The nanobody covered a surface of an alpha/beta hydrolase from an unclassified Synechococcus where strands near the N terminus lie beside a helix, offering backbone hydrogen-bonding groups and a mix of charged, polar and nonpolar side chains. All structures and outcomes here were computed, and none was checked by experiment.

Target sequence: MTPAFGGTVERLQLDLAGHRLGIMLERSGPRTAPLWLLLPALSTVSSRSEWKPLAEAVGDQRQLASLDWPGFGDSDRPAIGYDASLLRSALRAVLSYLHTIHPGRHNGSAGCGSWSPHR

Starting nanobody: QVQLQESGGGLVQAGGSLRLSCAASGRTSSIFLTGWFRQAPGKEREFVAAIDSSSGSTKYVDSVKGRFTISRDNSKNTVYLEMNSLKPEDTAVYYCGALPYITESDPYGGRAAYWGQGTQVTVSS

Co-folded model of the target and the binder:
């Protein structure tokens, strides 16, 4: 999967409105820099790629994250209703993910809440 | 936000059984995985079992396979851990954890986003 603004891509599997769907997330910049979460405009052609000029301008001064909304960009597009409630649920899941991988300056993750016993 | 409350802990003889409950409240429709973890004195918290809220798929740590069963009742927003053939080594505080997503690259590699306060299980010989 090709990054939209030179970052690292990850897909999150969510359960939204009774459907399991993948949401594209991209992060760039140093893990120790302040995080900016960048939300694409809600238009017929919405995509996280709109943030590429900002990513180039800030370089390593910020950590950036952005998603493609459900139904847009590289995110899954099942034939369902896309309303504000579904979009808020996707955003909450992304916020939860970002919080759990970057809880500030954290030294280790082995065994601390991990679902895998052999990390 | 999601709140989790564990119950069902207690004192039991080796070979006995207990059923733990994890009741979820708040934005429970967003939960993707629910799991049980345990922490014995002087040890790190370890994974015990997990269940996918939609598919019902389960995962267990090897030491509890065949003895523990995780299940769910979505109508009550509650996940259970049925513990049978209990051993003194199962003595720990048991915590419920929940996660509103998984990553495709490592589906069980994430960390719980929400935690309960824990319930004590003590297995005497």
């Amino acid at each position: 999967m090709t990054p939209a603004f030179g970052g690292t891509v990850e897909r999150l599997q969510l359960d939204l409105a009774g459907h399991r769907l993948g949401i594209m997330l991209e992060r760039s910049g140093p893990r120790t820099a302040p995080l900016w979460l960048l939300l694409p405009a809600l238009s017929t052609v919405s995509s996280r790629s709109e943030w590429k000029p900002l990513a180039e301008a800030v370089g390593d001064q910020r950590q950036l994250a952005s998603l493609d909304w459900p139904g847009f960009g590289d995110s899954d597009r099942p034939a369902i209703g896309y309303d504000a409630s579904l979009l808020r649920s996707a955003l909450r899941a992304v916020l939860s993910y970002l919080h759990t991988i970057h809880p500030g300056r954290h030294n280790g993750s082995a065994g601390c809440g991990s679902w895998s016993p052999h990390r | 936000q999601v709140q989790l409350q564990e119950s069902g802990g207690g004192l039991v003889q080796a070979g006995g059984s207990l059923r733990l409950s994890c009741a979820a409240s708040g934005r429970t429709s967003s939960i993707f995985l629910t799991g049980w973890f345990r922490q014995a004195p002087g040890k790190e918290r370890e994974f015990v079992a997990a269940i996918d809220s939609s598919s019902g798929s389960t995962k267990y740590v090897d030491s509890v396979k065949g003895r523990f069963t995780i299940s769910r009742d979505n109508s009550k927003n509650t996940v259970y851990l049925e513990m049978n053939s209990l051993k003194p080594e199962d003595t720990a505080v048991y915590y419920c954890g929940a996660l509103p997503y998984i990553t495709e690259s490592d589906p069980y590699g994430g960390r719980a986003a929400y935690w309960g306060q824990g319930t004590q299980v003590t297995v005497s010989s």

Numbering is sequential along each chain and follows no antibody scheme. Every swap was made in the binder, and each design was compared with the baseline, the best design up to that point.

F32W/Y108D ranked far lower than the starting nanobody. F32, in CDR1, had rested against target Q13, L14, D15 and R20, whereas Y108, in CDR3, had no consistent partner. The variant could not be placed reliably on the target, and neither swap could be blamed separately.

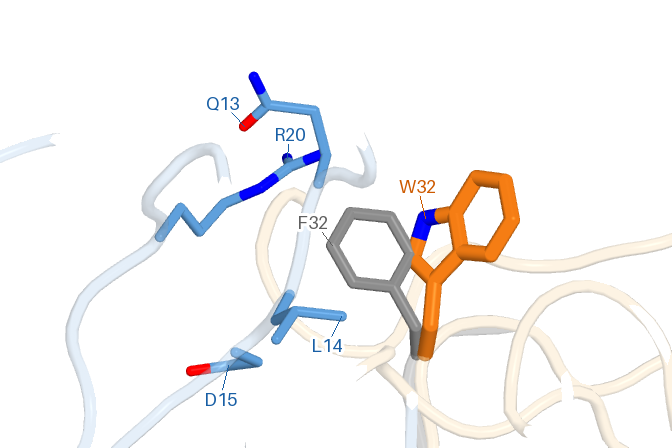
F32W laid onto the earlier pose, with the old side chain in gray, the new one in orange and target Q13, L14, D15 and R20 in blue. These views use one predicted model apiece and draw its polar contacts as dashes; only those that persist from model to model count as bonds in the text.

F32Y gave a predicted loss. It added only a hydroxyl to the ring lying on target Q13, L14, D15 and R20, yet the pose became uncertain. In this background, the extra polar group may have been hard to accommodate.

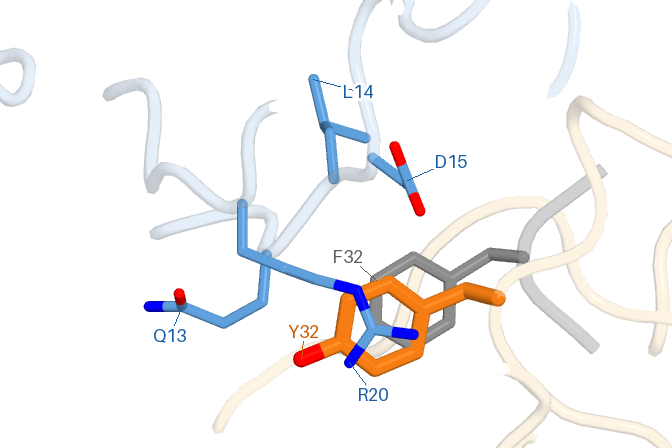
F32Y beside target Q13, L14, D15 and R20.

With F32N, the modelled interface deteriorated sharply and no dependable pose emerged. A short polar amide probably could not replace the broad contact that the aromatic ring had made with the strands.

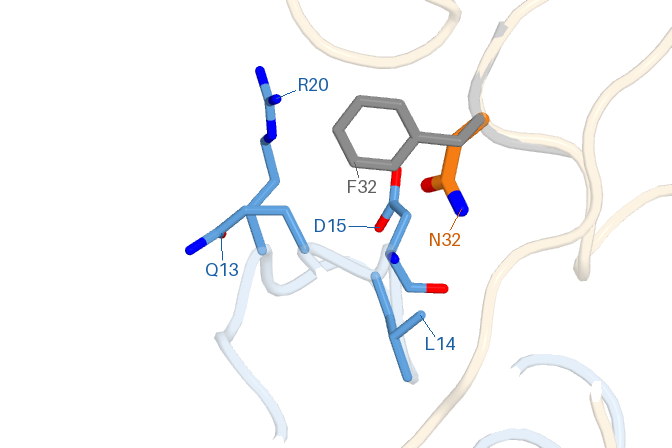
F32N laid onto the earlier pose, near target Q13, L14, D15 and R20.

S53N left the ranking essentially unchanged. This CDR2 serine had only grazed target D15, and asparagine found no lasting partner, so little seemed to be at stake. The swap was not kept.

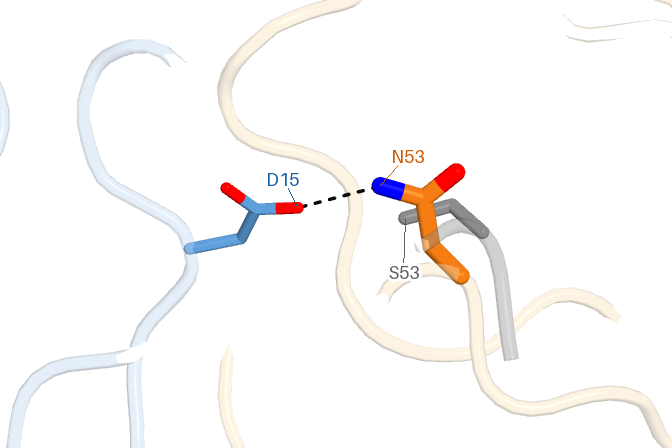
S53N with target D15.

D52N/G97R/Y108R/G110S was predicted to destabilize the complex greatly. D52, in CDR2, had formed a salt bridge with target R20, while the three CDR3 positions had no regular contacts. Neutralizing the aspartate was a plausible cause, but four simultaneous swaps and an unresolved pose left the question open.

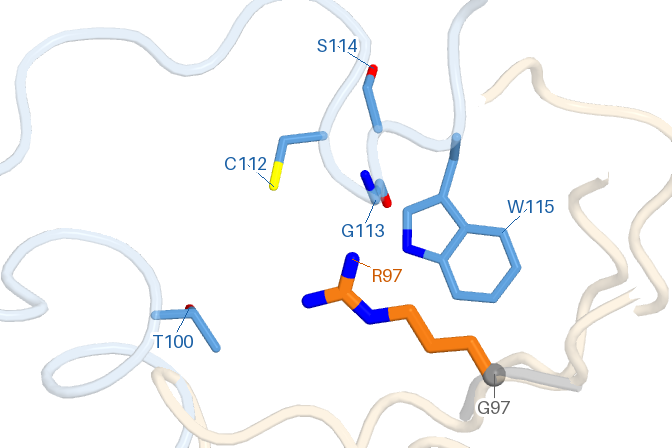
G97R laid onto the earlier pose, near target T100 and C112 to W115.

S54E produced a large predicted loss. The CDR2 serine had sat just within reach of target D15 and R20. The variant had no reliable pose, but repulsion between the new carboxylate and target D15 was a reasonable explanation.

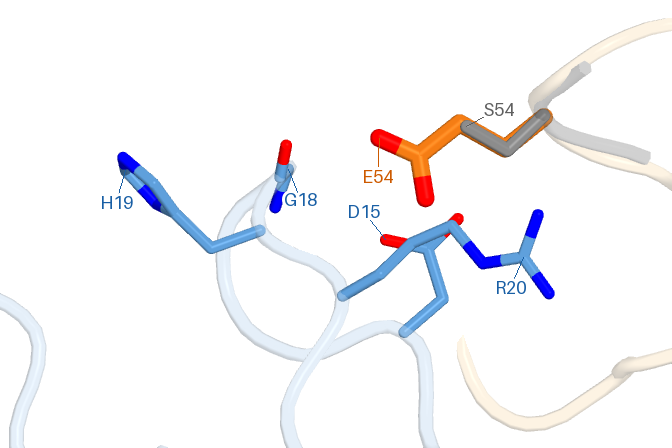
S54E laid onto the earlier pose, near target D15, G18, H19 and R20.

G97N/Y108Q/G109N ranked far lower. None of these CDR3 residues had touched the target consistently, and the new pose was uncertain, so contacts did not explain the result. Replacing two glycines may have restricted the shapes available to the loop.

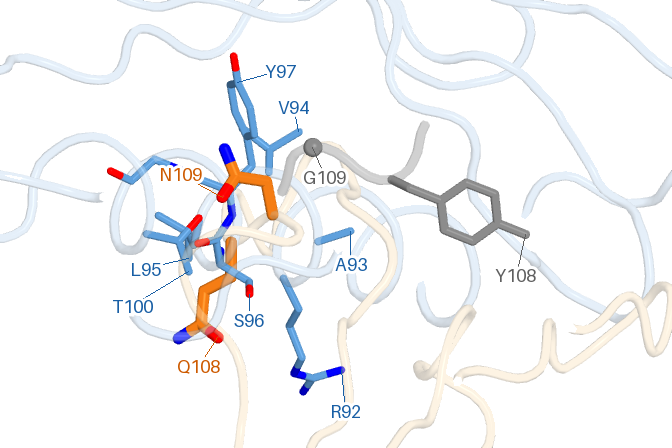
Y108Q and G109N laid onto the earlier pose, near target R92 to L98 and T100.

I102F was predicted to destabilize the complex. I102, in CDR3, had leaned on target Q13 and shared a backbone hydrogen bond with it. Phenylalanine left no trustworthy pose, perhaps because a bulky ring suited this strand-like pairing less than a beta-branched side chain did.

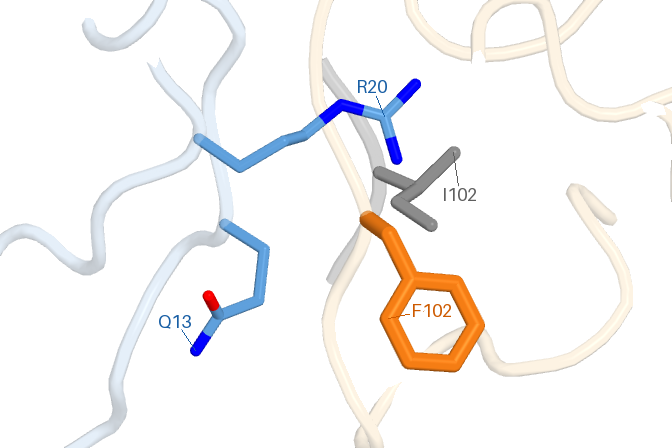
I102F beside target Q13 and R20.

S54R ranked higher and replaced the starting nanobody as the baseline. Where serine had made only glancing contacts, arginine formed a salt bridge with target D15 and a hydrogen bond to the backbone of target G18, and it lay against target R20 despite their like charges. The pose shifted, and binder S53 gained a hydrogen bond to target R20. Set against S54E, this suggested that complementing target D15 mattered most here.

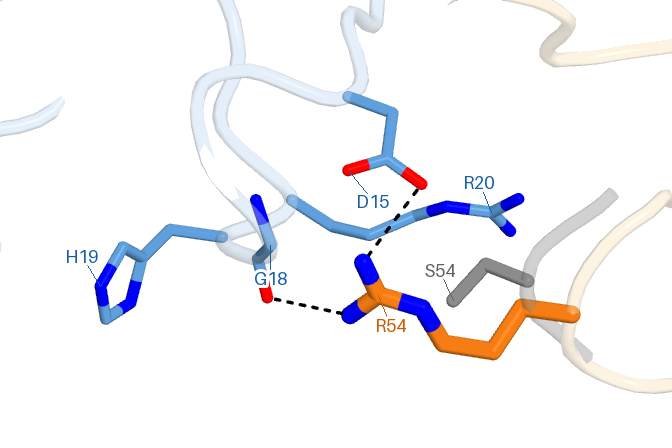
S54R with target D15, G18, H19 and R20.

S53W/I102V/Y108W brought a predicted gain, and all three swaps were carried forward. W53 gave up the hydrogen bond to target R20, the beta-branched V102 preserved the pairing with target Q13, and W108 made a new backbone hydrogen bond with target S116. As the pose moved, binder L33 met target W115, and framework F37 met target G113 and S114. Engaging this C-terminal loop probably helped, though no single swap could be credited.

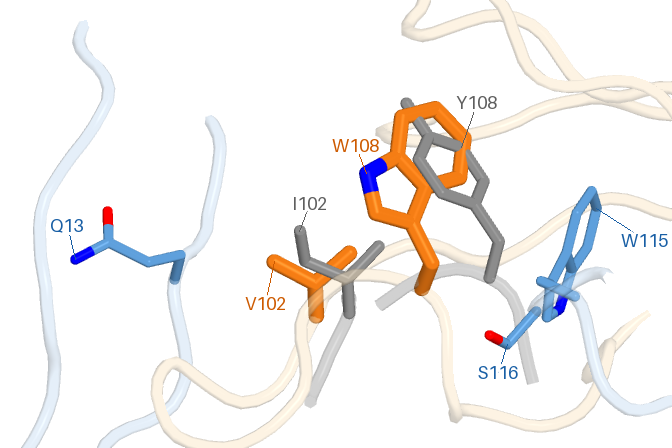
I102V and Y108W with target Q13, W115 and S116, the old binder laid onto the new pose.

With S29T/D52L/R54L/G110K, the modelled interface deteriorated severely. The leucines removed the salt bridges to target R20 and D15, although L54 still touched the latter. K110 lacked the glycine's backbone hydrogen bonding to target W115, and T29, in CDR1, lost a marginal contact with target D15. In the altered pose, binder L33 and F37 also left the C-terminal loop, so the cost may have been spread across both regions.

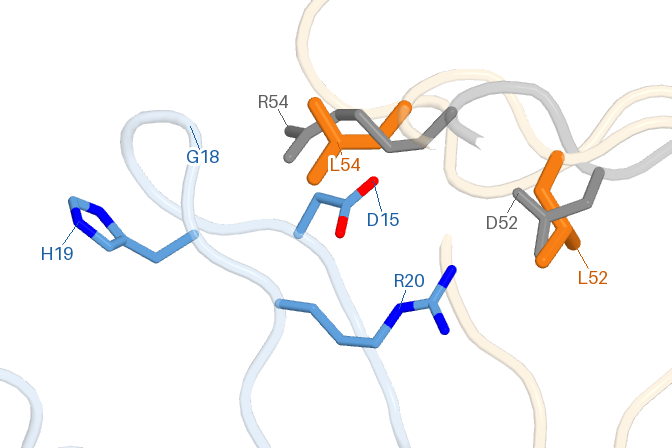
D52L and R54L near target D15, G18, H19 and R20.

T103V ranked about level with the baseline and was not adopted. This CDR3 side chain stayed on target Y97 and traded target E10 for L12, a natural partner for valine. The pose shifted, however, and binder L33 and F37 lost their loop contacts, possibly cancelling any benefit.

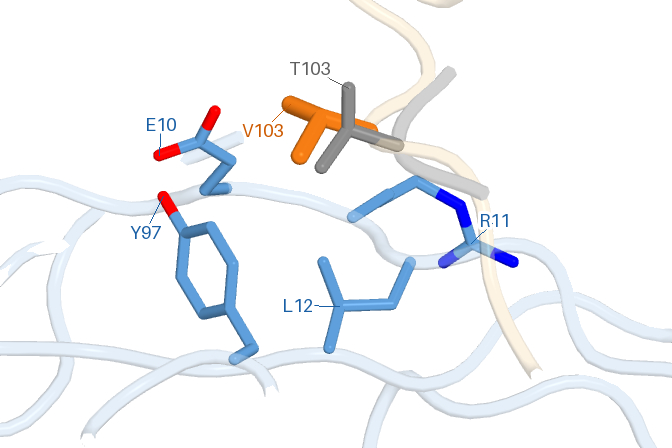
T103V among target E10, R11, L12 and Y97.

F32Y/L99N/Y101W/T103V improved the modelled interface and became the baseline. In CDR3, Y101 had lain on target S96 and Y97 and hydrogen-bonded to T100 of the same helix; the larger W101 spanned target A93, S96, Y97 and T100 and hydrogen-bonded to the serine. Y32 retained contact with target Q13, L14 and R20, as N99 did with target W115. V103 kept target Y97 but left target E10, which also lost its hydrogen bond with binder S105. Wider coverage of the helix was a possible reason for the gain, but Y101W was never tested alone. F32Y, unfavorable by itself earlier, was tolerated in this setting.

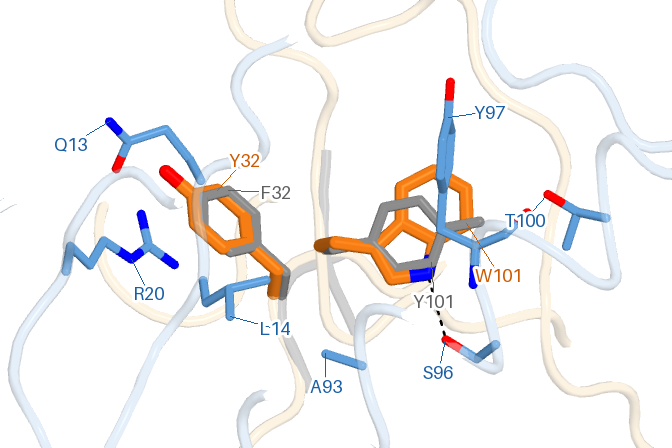
Y101W and F32Y with target Q13, L14, R20, A93, S96, Y97 and T100.

S29W/D52N/G97L/A98L resulted in a large predicted loss. W29 reached target S89, R92 and A93, whereas serine had merely brushed target D15, and the displaced pose added some contacts elsewhere. However, N52 lost the salt bridge to target R20, both CDR3 leucines lacked their predecessors' slight contact with target W115, and binder R27, L33 and F37 parted from target R92, W115 and G113, respectively. The new contacts apparently did not make up for the old ones.

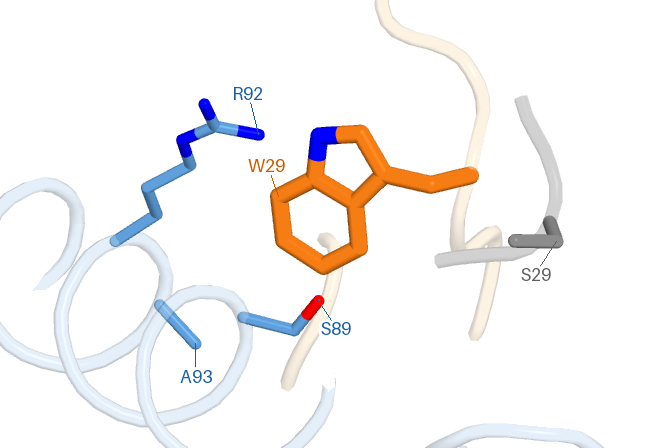
S29W beside target S89, R92 and A93.

R27Y/V103P made no appreciable difference to the ranking and was set aside. In CDR1, tyrosine removed a positive charge next to target R92 and added a hydrogen bond to it. Proline, however, lost target Y97 and only skimmed target R11 and L12, so the two effects may have offset each other.

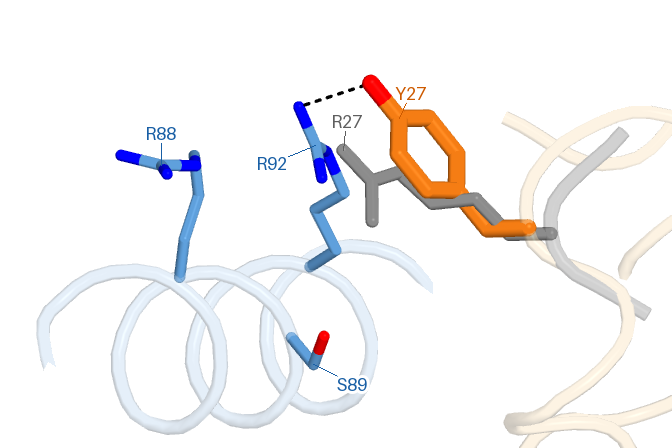
R27Y near target R88, S89 and R92.

R27F/V103Y was predicted to stabilize the complex and was kept. F27 lay against target R92 without arginine's like charge, while Y103 extended valine's contact with target Y97 to target E10 and L12. Binder P100 gained target S96, and binder W101 exchanged target A93 for L12. Relief of repulsion and fuller packing between strand and helix may both have contributed.

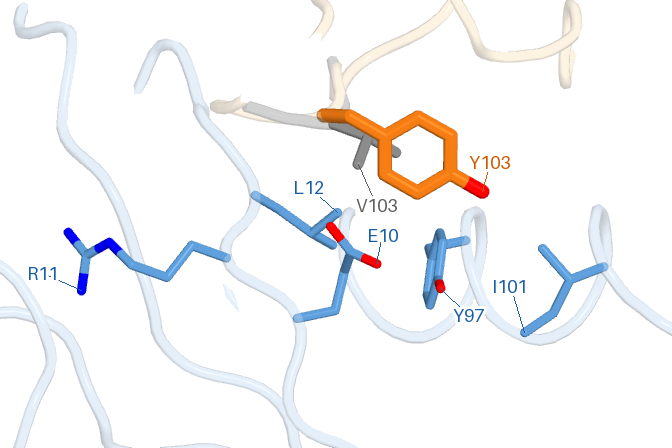
V103Y among target E10, R11, L12, Y97 and I101.

This design was the best overall. It carried R27F/F32Y/S53W/S54R/L99N/Y101W/I102V/T103Y/Y108W, ranked far higher than the start and had a confidently predicted interface.

Final nanobody: QVQLQESGGGLVQAGGSLRLSCAASGFTSSIYLTGWFRQAPGKEREFVAAIDWRSGSTKYVDSVKGRFTISRDNSKNTVYLEMNSLKPEDTAVYYCGANPWVYESDPWGGRAAYWGQGTQVTVSS

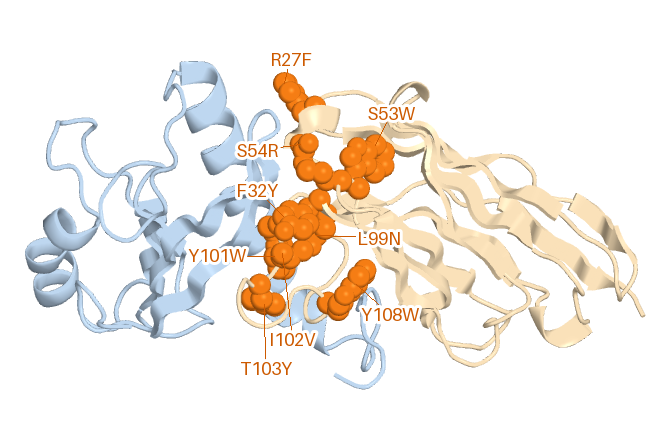
The whole final complex, with the target in pale blue, the binder in pale orange and side chains that differ from the start as orange spheres.

The predictions favored a binder that engaged three parts of this target. On the strands, they favored an acid at binder position 52 for target R20, arginine at 54 for target D15, phenylalanine or, in context, tyrosine at 32, and a compact beta-branched residue at 102, with binder E104 pairing with target R11. Along the helix, they favored aromatic rings at binder positions 27, 101 and 103. The target's C-terminal loop, especially its W115, was held by hydrophobic binder residues L33, F37 and F47 and by backbone hydrogen bonds from binder positions 108, 110 and 112. Only the gain from S54R was isolated. The single swaps argued against an acid at binder position 54, a small polar residue at 32 and a bulky ring at 102. Replacing binder D52, G97 or G110 also looked best avoided, since it always accompanied a large predicted loss, though only in combination with other swaps.